User: The target is an Orc1/cdc6 family replication initiation protein from Natronoarchaeaceae, possibly just one domain of it.

Target sequence: MSDVTERLTLLALVCLADQGETPAHAEKVSATCRTQLVDASVDPTDKAVVRRLKRLADTEYVDQTRIDDQSPVGKGNPAYRLAVDVETALEPFVTERQIAKVVESIESDGS

Starting minibinder: LEELKEALRMVENHLRFLQKMEKDAERALREGAKFPGVTRIQLRVVRRNIARHKRVIAKLKRKIAEAEQ

A model of the two together, with the target as the first chain:
Amino acid sequence: MSDVTERLTLLALVCLADQGETPAHAEKVSATCRTQLVDASVDPTDKAVVRRLKRLADTEYVDQTRIDDQSPVGKGNPAYRLAVDVETALEPFVTERQIAKVVESIESDGS
Amino acid sequence: LEELKEALRMVENHLRFLQKMEKDAERALREGAKFPGVTRIQLRVVRRNIARHKRVIAKLKRKIAEAEQ
């Protein structure tokens, strides 16, 4: 279990995307984690969620964009959305990476 | 050969985990999941992976049998 907060953050984006509420600012993603997904053993800070969103935006799963760029002062906060469909984003929650690699290796072995 | 047997153990163990996830998701939908849309998608992904793992297990067993002959 390498990073529970990162997995929770991605799941929050999946839920928001399913509800039609992305792109979403980090505050909304954090609120979703806190109010709808976290149990007592995992309660990430807003700062931790922001850090994970930035990491996820470097992956194939999440895109960062800017909302509110139409503001007169030009100050927009980063917003986040899935870069893949919900089904694809859910794959990592179903099968761990090492097992997925083993499965792919066996499937591709025609010999 | 030991690599194939270890892969088989890993995939078989994960299949059991997937089957538990399937049952838990089905129960959640019966009992009013908070996110029924996402849960239905997750169940579809889980079921696809169950079928995939079963096929891989069969292939691994065949490869192990061939290597032991």
């Amino acid at each position: 279990m390498s990073d529970v907060t990162e997995r929770l953050t991605l799941l929050a984006l999946v839920c928001l995307a399913d509800q039609g509420e992305t792109p979403a600012h980090a505050e909304k993603v954090s609120a979703t984690c806190r109010t709808q997904l976290v149990d007592a053993s995992v309660d990430p800070t807003d700062k931790a969620v922001v850090r994970r969103l930035k990491r996820l935006a470097d992956t194939e799963y999440v895109d960062q964009t800017r909302i509110d760029d139409q503001s007169p002062v030009g100050k927009g906060n980063p917003a986040y959305r899935l870069a893949v469909d919900v089904e694809t984003a859910l794959e990592p929650f179903v099968t761990e990476r090492q097992i997925a690699k083993v499965v792919e290796s066996i499937e591709s072995d025609g010999s | 050969l030991e690599e194939l047997k270890e892969a088989l153990r890993m995939v078989e163990n994960h299949l059991r985990f997937l089957q538990k996830m399937e049952k838990d998701a089905e129960r959640a939908l019966r009992e009013g999941a908070k996110f029924p849309g996402v849960t239905r998608i997750q169940l579809r992904v889980v079921r696809r992976n169950i079928a995939r793992h079963k096929r891989v297990i069969a292939k691994l067993k065949r490869k192990i049998a061939e290597a032991e002959q």

Where is the site?

Reply: It is mostly helical, spanning target Val14, Cys15, Asp18, Gln36, Leu37 and much of the stretch from Val86 to Asp109. The binder faces it with two helices and the loop between them. All structures and binding changes here are predictions, not measurements. Each mutant is compared with the template, the best binder so far.

User: What does F17Y do in the binder's first helix, where Phe17 only grazes target Val94?

Reply: It is predicted to be neutral. Tyr17 grazes Val94 too, and its hydroxyl finds no partner, so the template stays.

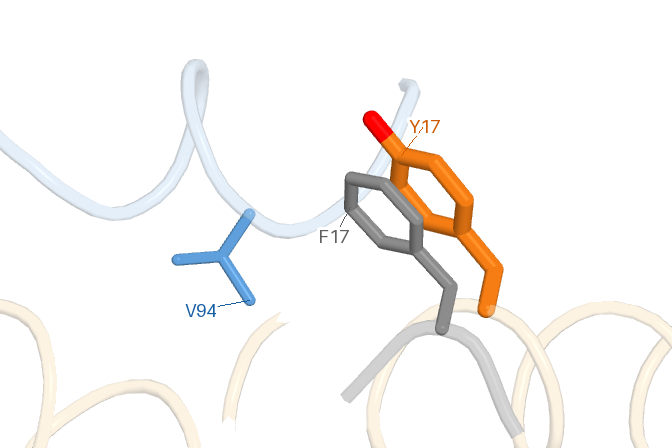
F17Y beside target Val94, with the old side chain gray, the new one orange and target residues blue. In every panel, a dashed line is a polar contact in that particular model; some don't hold up in repeat predictions, and the text doesn't count them.

User: What about H14Y with H53F? His14, in the first helix, hydrogen-bonds to the backbone of target Val94 and touches Thr95 and Ile99. His53, in the second, rests against target Val103.

Reply: This mutant is predicted to bind better and becomes the template. Tyr14 keeps the histidine's contacts and also reaches target Glu96, hydrogen-bonding to its backbone. Phe53 adds target Thr95 and Ile99 to its Val103 contact. The larger rings probably cover this largely nonpolar patch more fully, though neither substitution can be credited alone.

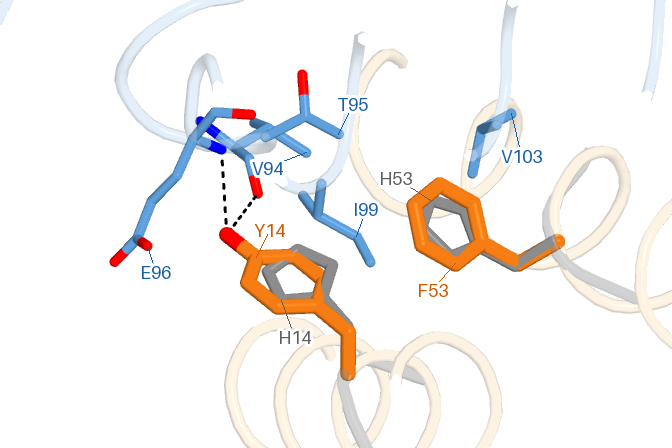
H14Y and H53F with target Val94, Thr95, Glu96, Ile99 and Val103.

User: Y14F removes the hydroxyl from Tyr14, which bonds to the target backbone at Val94 and Glu96. How does that fare?

Reply: The prediction is that it binds worse. Phe14 still lies against target Val94, Thr95, Glu96 and Ile99, but both hydrogen bonds are gone. That suggests the hydroxyl contributes something the ring cannot, and Tyr14 stays.

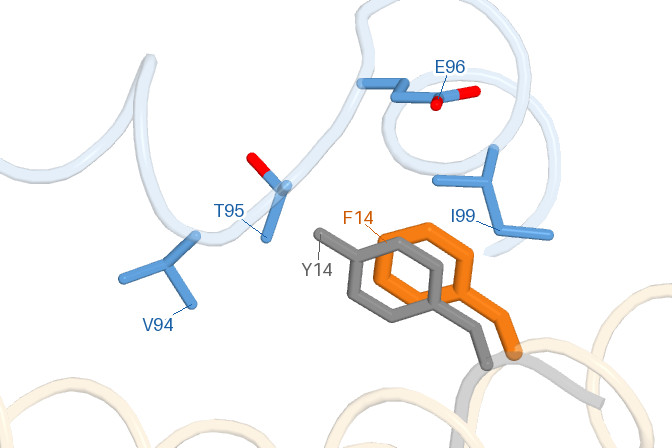
Y14F with target Val94, Thr95, Glu96 and Ile99.

User: And F17K? In this template, Phe17 has no consistent contact with the target.

Reply: Binding is predicted to be unchanged, so it is not adopted. Lys17 only brushes target Glu96, probably too lightly for the opposite charges to matter.

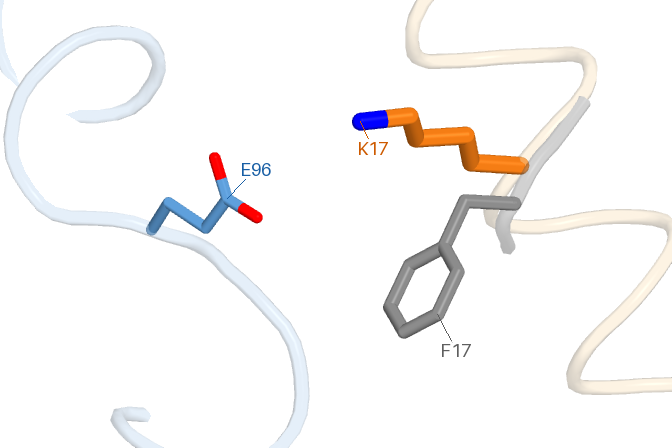
F17K near target Glu96.

User: In the second helix, Arg48 forms salt bridges with target Glu87 and Glu91. What happens with R48H?

Reply: It is predicted to be deleterious, and Arg48 stays. His48 makes only a glancing contact with Glu91. Shorter and mostly uncharged, histidine seems a poor replacement between two carboxylates.

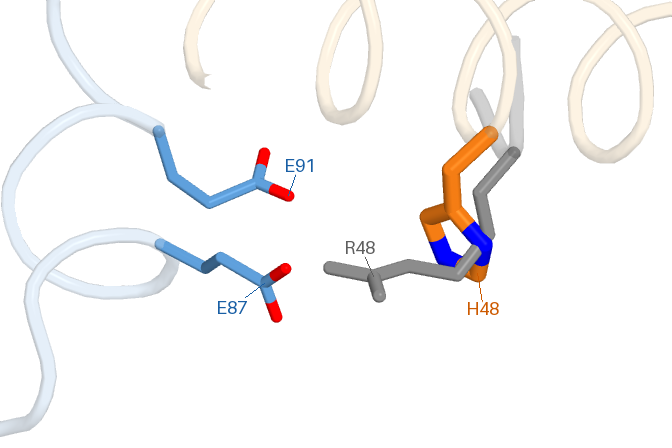
R48H with target Glu87 and Glu91.

User: Its neighbor Asn49 lies against target Val94 and Thr95. What about N49H?

Reply: N49H is predicted to be beneficial and joins the template. His49 keeps both contacts and hydrogen-bonds to target Glu91, a bond Asn49 makes in the starting design but lacks in the template being mutated. The ring may be better at reaching the carboxylate while covering the valine.

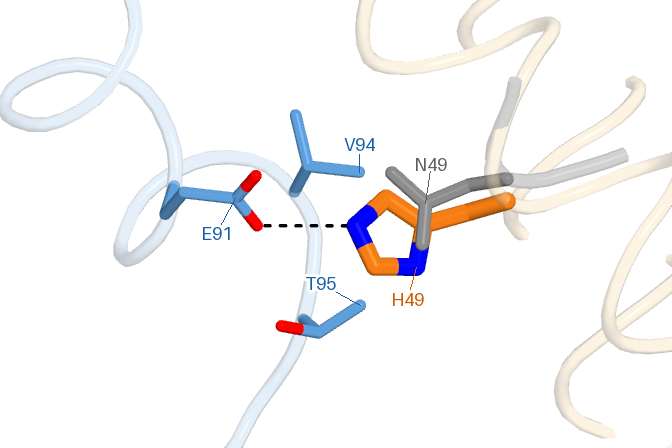
N49H with target Glu91, Val94 and Thr95.

User: Suppose Y14L is combined with K63E. Tyr14 has its backbone bonds, and Lys63, late in the second helix, forms a salt bridge with target Asp109.

Reply: That mutant is predicted to bind far worse and is dropped. It has no reliable modelled placement, so its contacts are unknown. Leucine has no side-chain hydrogen bond to offer, and glutamate could repel Asp109, but their shares of the loss cannot be separated.

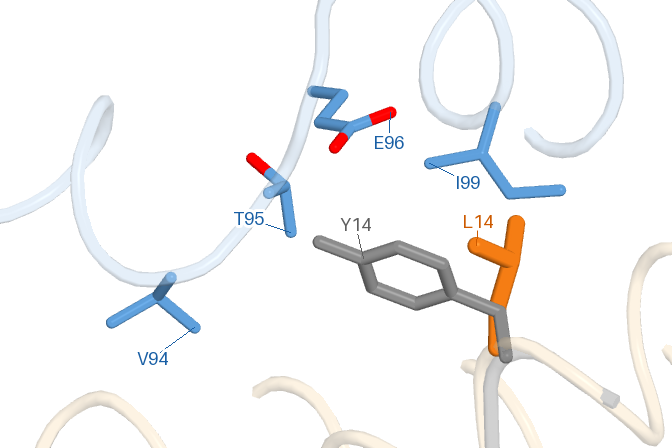
Y14L laid onto the earlier design's pose, with target Val94, Thr95, Glu96 and Ile99.

User: What does V45T do? Val45, in the second helix, sits against target Glu87 and Val94.

Reply: It is predicted to be strongly deleterious, so Val45 remains. Thr45 keeps the Val94 contact but loses Glu87. The two side chains have similar shapes, so the cost may come from burying a hydroxyl where a methyl belongs. The contacts alone do not explain so large a drop.

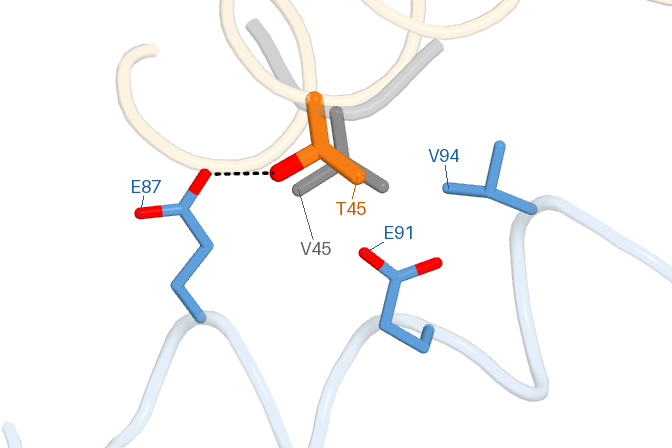
V45T with target Glu87, Glu91 and Val94.

User: Further along, Arg52 lies against target Val103 and Glu107 and forms a salt bridge with the latter. How does R52Y fare?

Reply: Much worse binding is predicted, with no dependable picture of the complex. Tyrosine gives up the positive charge, and its rigid ring may fit poorly where a flexible chain lies. The template keeps Arg52.

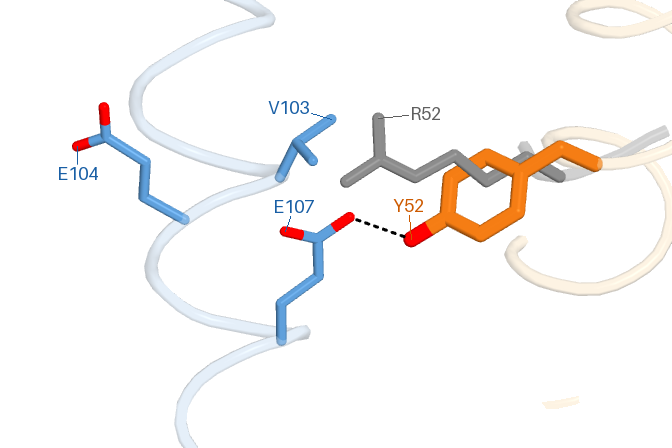
R52Y with target Val103, Glu104 and Glu107.

User: And V56P, in the same helix, where Val56 touches target Ile106 and Glu107?

Reply: This substitution is predicted to be highly deleterious and is discarded. Pro56 retains only Ile106, and although some contacts appear elsewhere, binder Met21, His49 and Arg52 lose theirs with target Val94, Thr95 and Val103, respectively. Proline lacks the backbone hydrogen a helix needs, so it probably distorts this one.

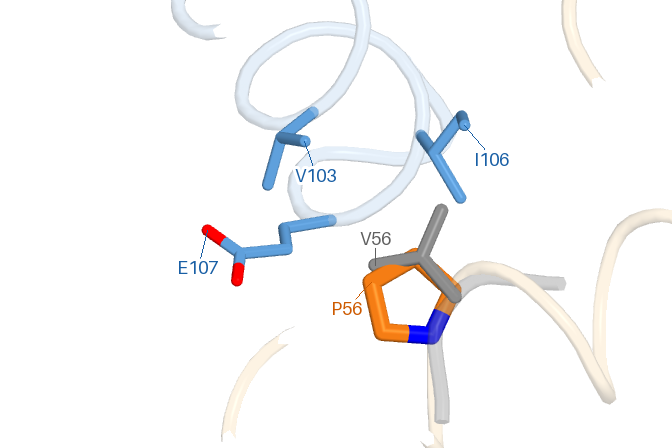
V56P with target Val103, Ile106 and Glu107.

User: What about Y14H with K34M? Tyr14 bonds to the backbone of target Val94 and Glu96, while Lys34, in the binder's loop, skims target Gln36.

Reply: Together they are predicted to bind worse, and neither is kept. His14 holds the Val94 bond and Ile99 contact but loses Thr95 and Glu96, while Met34 makes no lasting contact. Histidine's shorter reach is a plausible cause, though K34M may contribute.

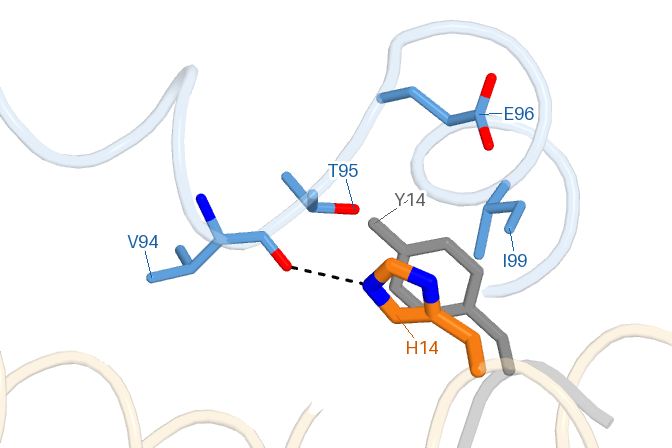
Y14H with target Val94, Thr95, Glu96 and Ile99.

User: Leu18, in the first helix, rests against target Val94. What does L18D do?

Reply: The mutant is predicted to bind far worse, and its position on the target is uncertain. Aspartate would put a charge beside a nonpolar side chain, and it also favors helices less than leucine does. Leu18 stays.

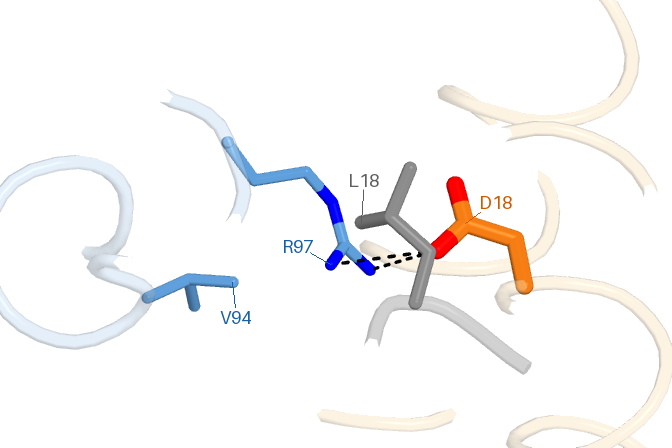
L18D with target Val94 and Arg97.

User: How about Y14R with K59N? Besides Tyr14 and its backbone bonds, this replaces Lys59 in the second helix, which touches target Ile106 and bonds to the backbone of Ile106, Glu107 and Asp109.

Reply: The pair is predicted to be deleterious, leaving the template as it is. Arg14 keeps only the Val94 bond and Ile99 contact, and Asn59 has no stable partner. Asparagine is probably too short to reach the carbonyls at the end of the target helix, but either substitution could account for the loss.

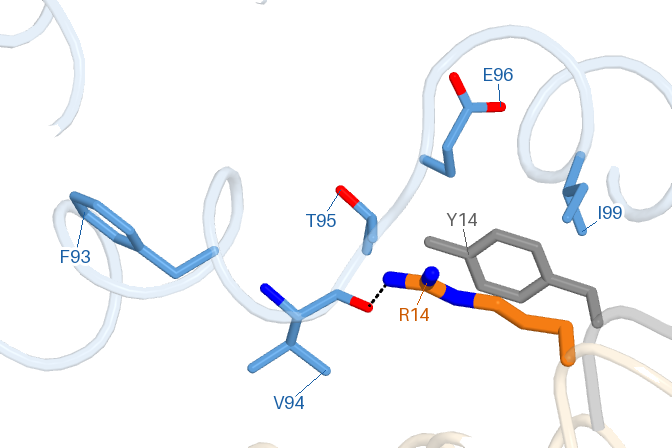
Y14R with target Phe93, Val94, Thr95, Glu96 and Ile99.

User: Ile41, early in the second helix, contacts target Val86, Glu87 and Leu90. What happens with I41A?

Reply: It is predicted to bind better, and Ala41 enters the template. Alanine only brushes those same residues, while binder Phe35 gains a contact with target Gln19. The contacts do not clearly explain the gain. Less bulk may let the nearby loop settle, or alanine may stabilize the helix.

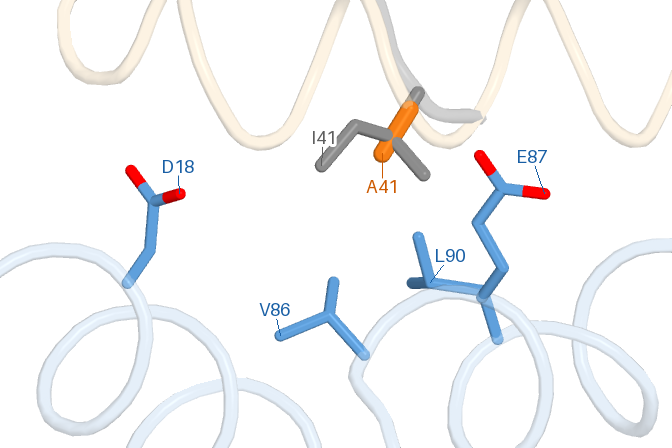
I41A with target Asp18, Val86, Glu87 and Leu90.

User: And M10I with R52M? Met10, in the first helix, lightly touches target Gln98, Ile99 and Val102, and Arg52 has its Val103 contact and Glu107 salt bridge.

Reply: This combination is predicted to be strongly deleterious and is not kept. Ile10 just grazes Ile99, and Met52 holds Val103 but loses Glu107. Binder Tyr14 and Lys59 also lose some packing. The missing charge at 52 would fit the R52Y result, although M10I may share the blame.

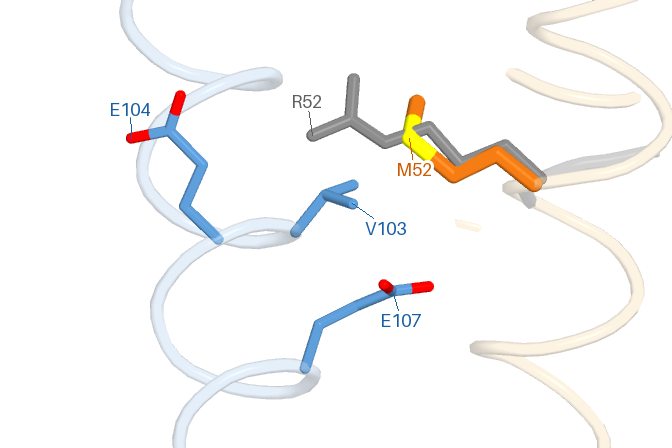
R52M with target Val103, Glu104 and Glu107.

User: What does Q42L do in the second helix, where Gln42 skims target Leu90?

Reply: Its predicted effect is neutral, so Gln42 stays. Leu42 brushes target Leu90 and Val94, apparently burying too little surface to help.

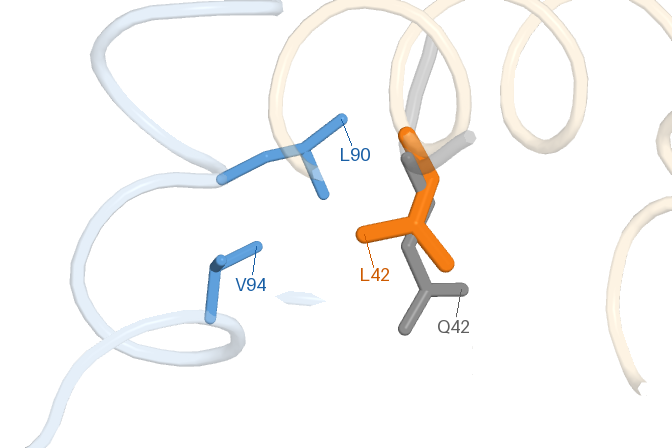
Q42L with target Leu90 and Val94.

User: What about F17K on the current template, where Phe17 grazes target Val94?

Reply: It is predicted to be neutral here too, and Phe17 remains. Lys17 now forms a salt bridge with target Glu96, but an exposed ion pair may gain little over contact with water.

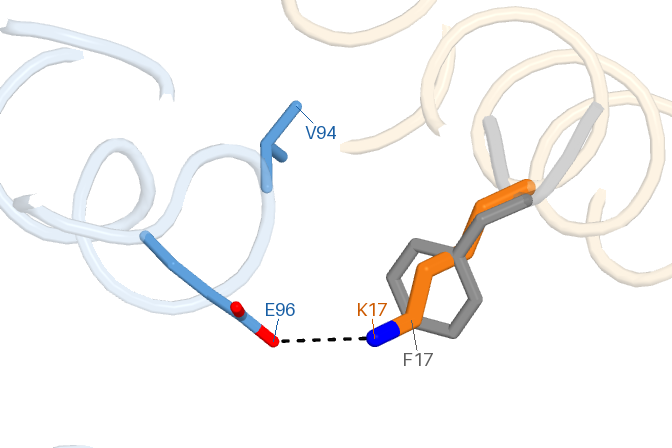
F17K with target Val94 and Glu96.

User: Which design is best overall?

Reply: The one carrying H14Y, I41A, N49H and H53F. It is predicted to bind far better than the starting design, and its interface is modelled with confidence.

Final sequence: LEELKEALRMVENYLRFLQKMEKDAERALREGAKFPGVTRAQLRVVRRHIARFKRVIAKLKRKIAEAEQ

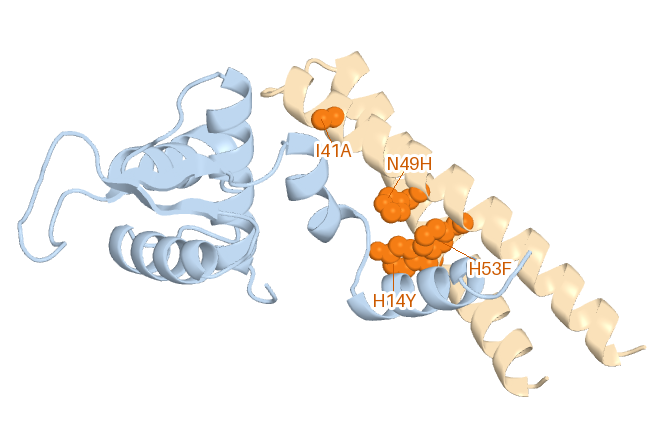
The final complex, with the target pale blue, the binder pale orange and side chains that differ from the start as orange spheres.

User: What does this target want from a binder?

Reply: The predictions favor a nonpolar center with well-placed hydrogen bonds. Binder Leu18 and Val45 suit the area around target Val94, which Met21 and Val46 also cover. Tyrosine at 14 reaches the target backbone at Val94 and Glu96, and histidine at 49 reaches target Glu91. Phe53 covers target Ile99 and Val103, though it is never tested alone.

Long, positive side chains are favored along the acidic flank: binder Arg48 for target Glu87 and Glu91, and Arg52 for Glu107. Binder Lys59 and Lys63 engage the region around target Asp109, with support only from double mutants. Binder Phe35 and Val38 cover the patch near target Cys15, but are untested.

Small alanine is favored over isoleucine at binder position 41, while 17 and 42 tolerate the substitutions tried. The predictions argue against losing the hydroxyl at 14, putting aspartate at 18 or threonine at 45, removing the charge at 48 or 52, and placing proline within the second helix.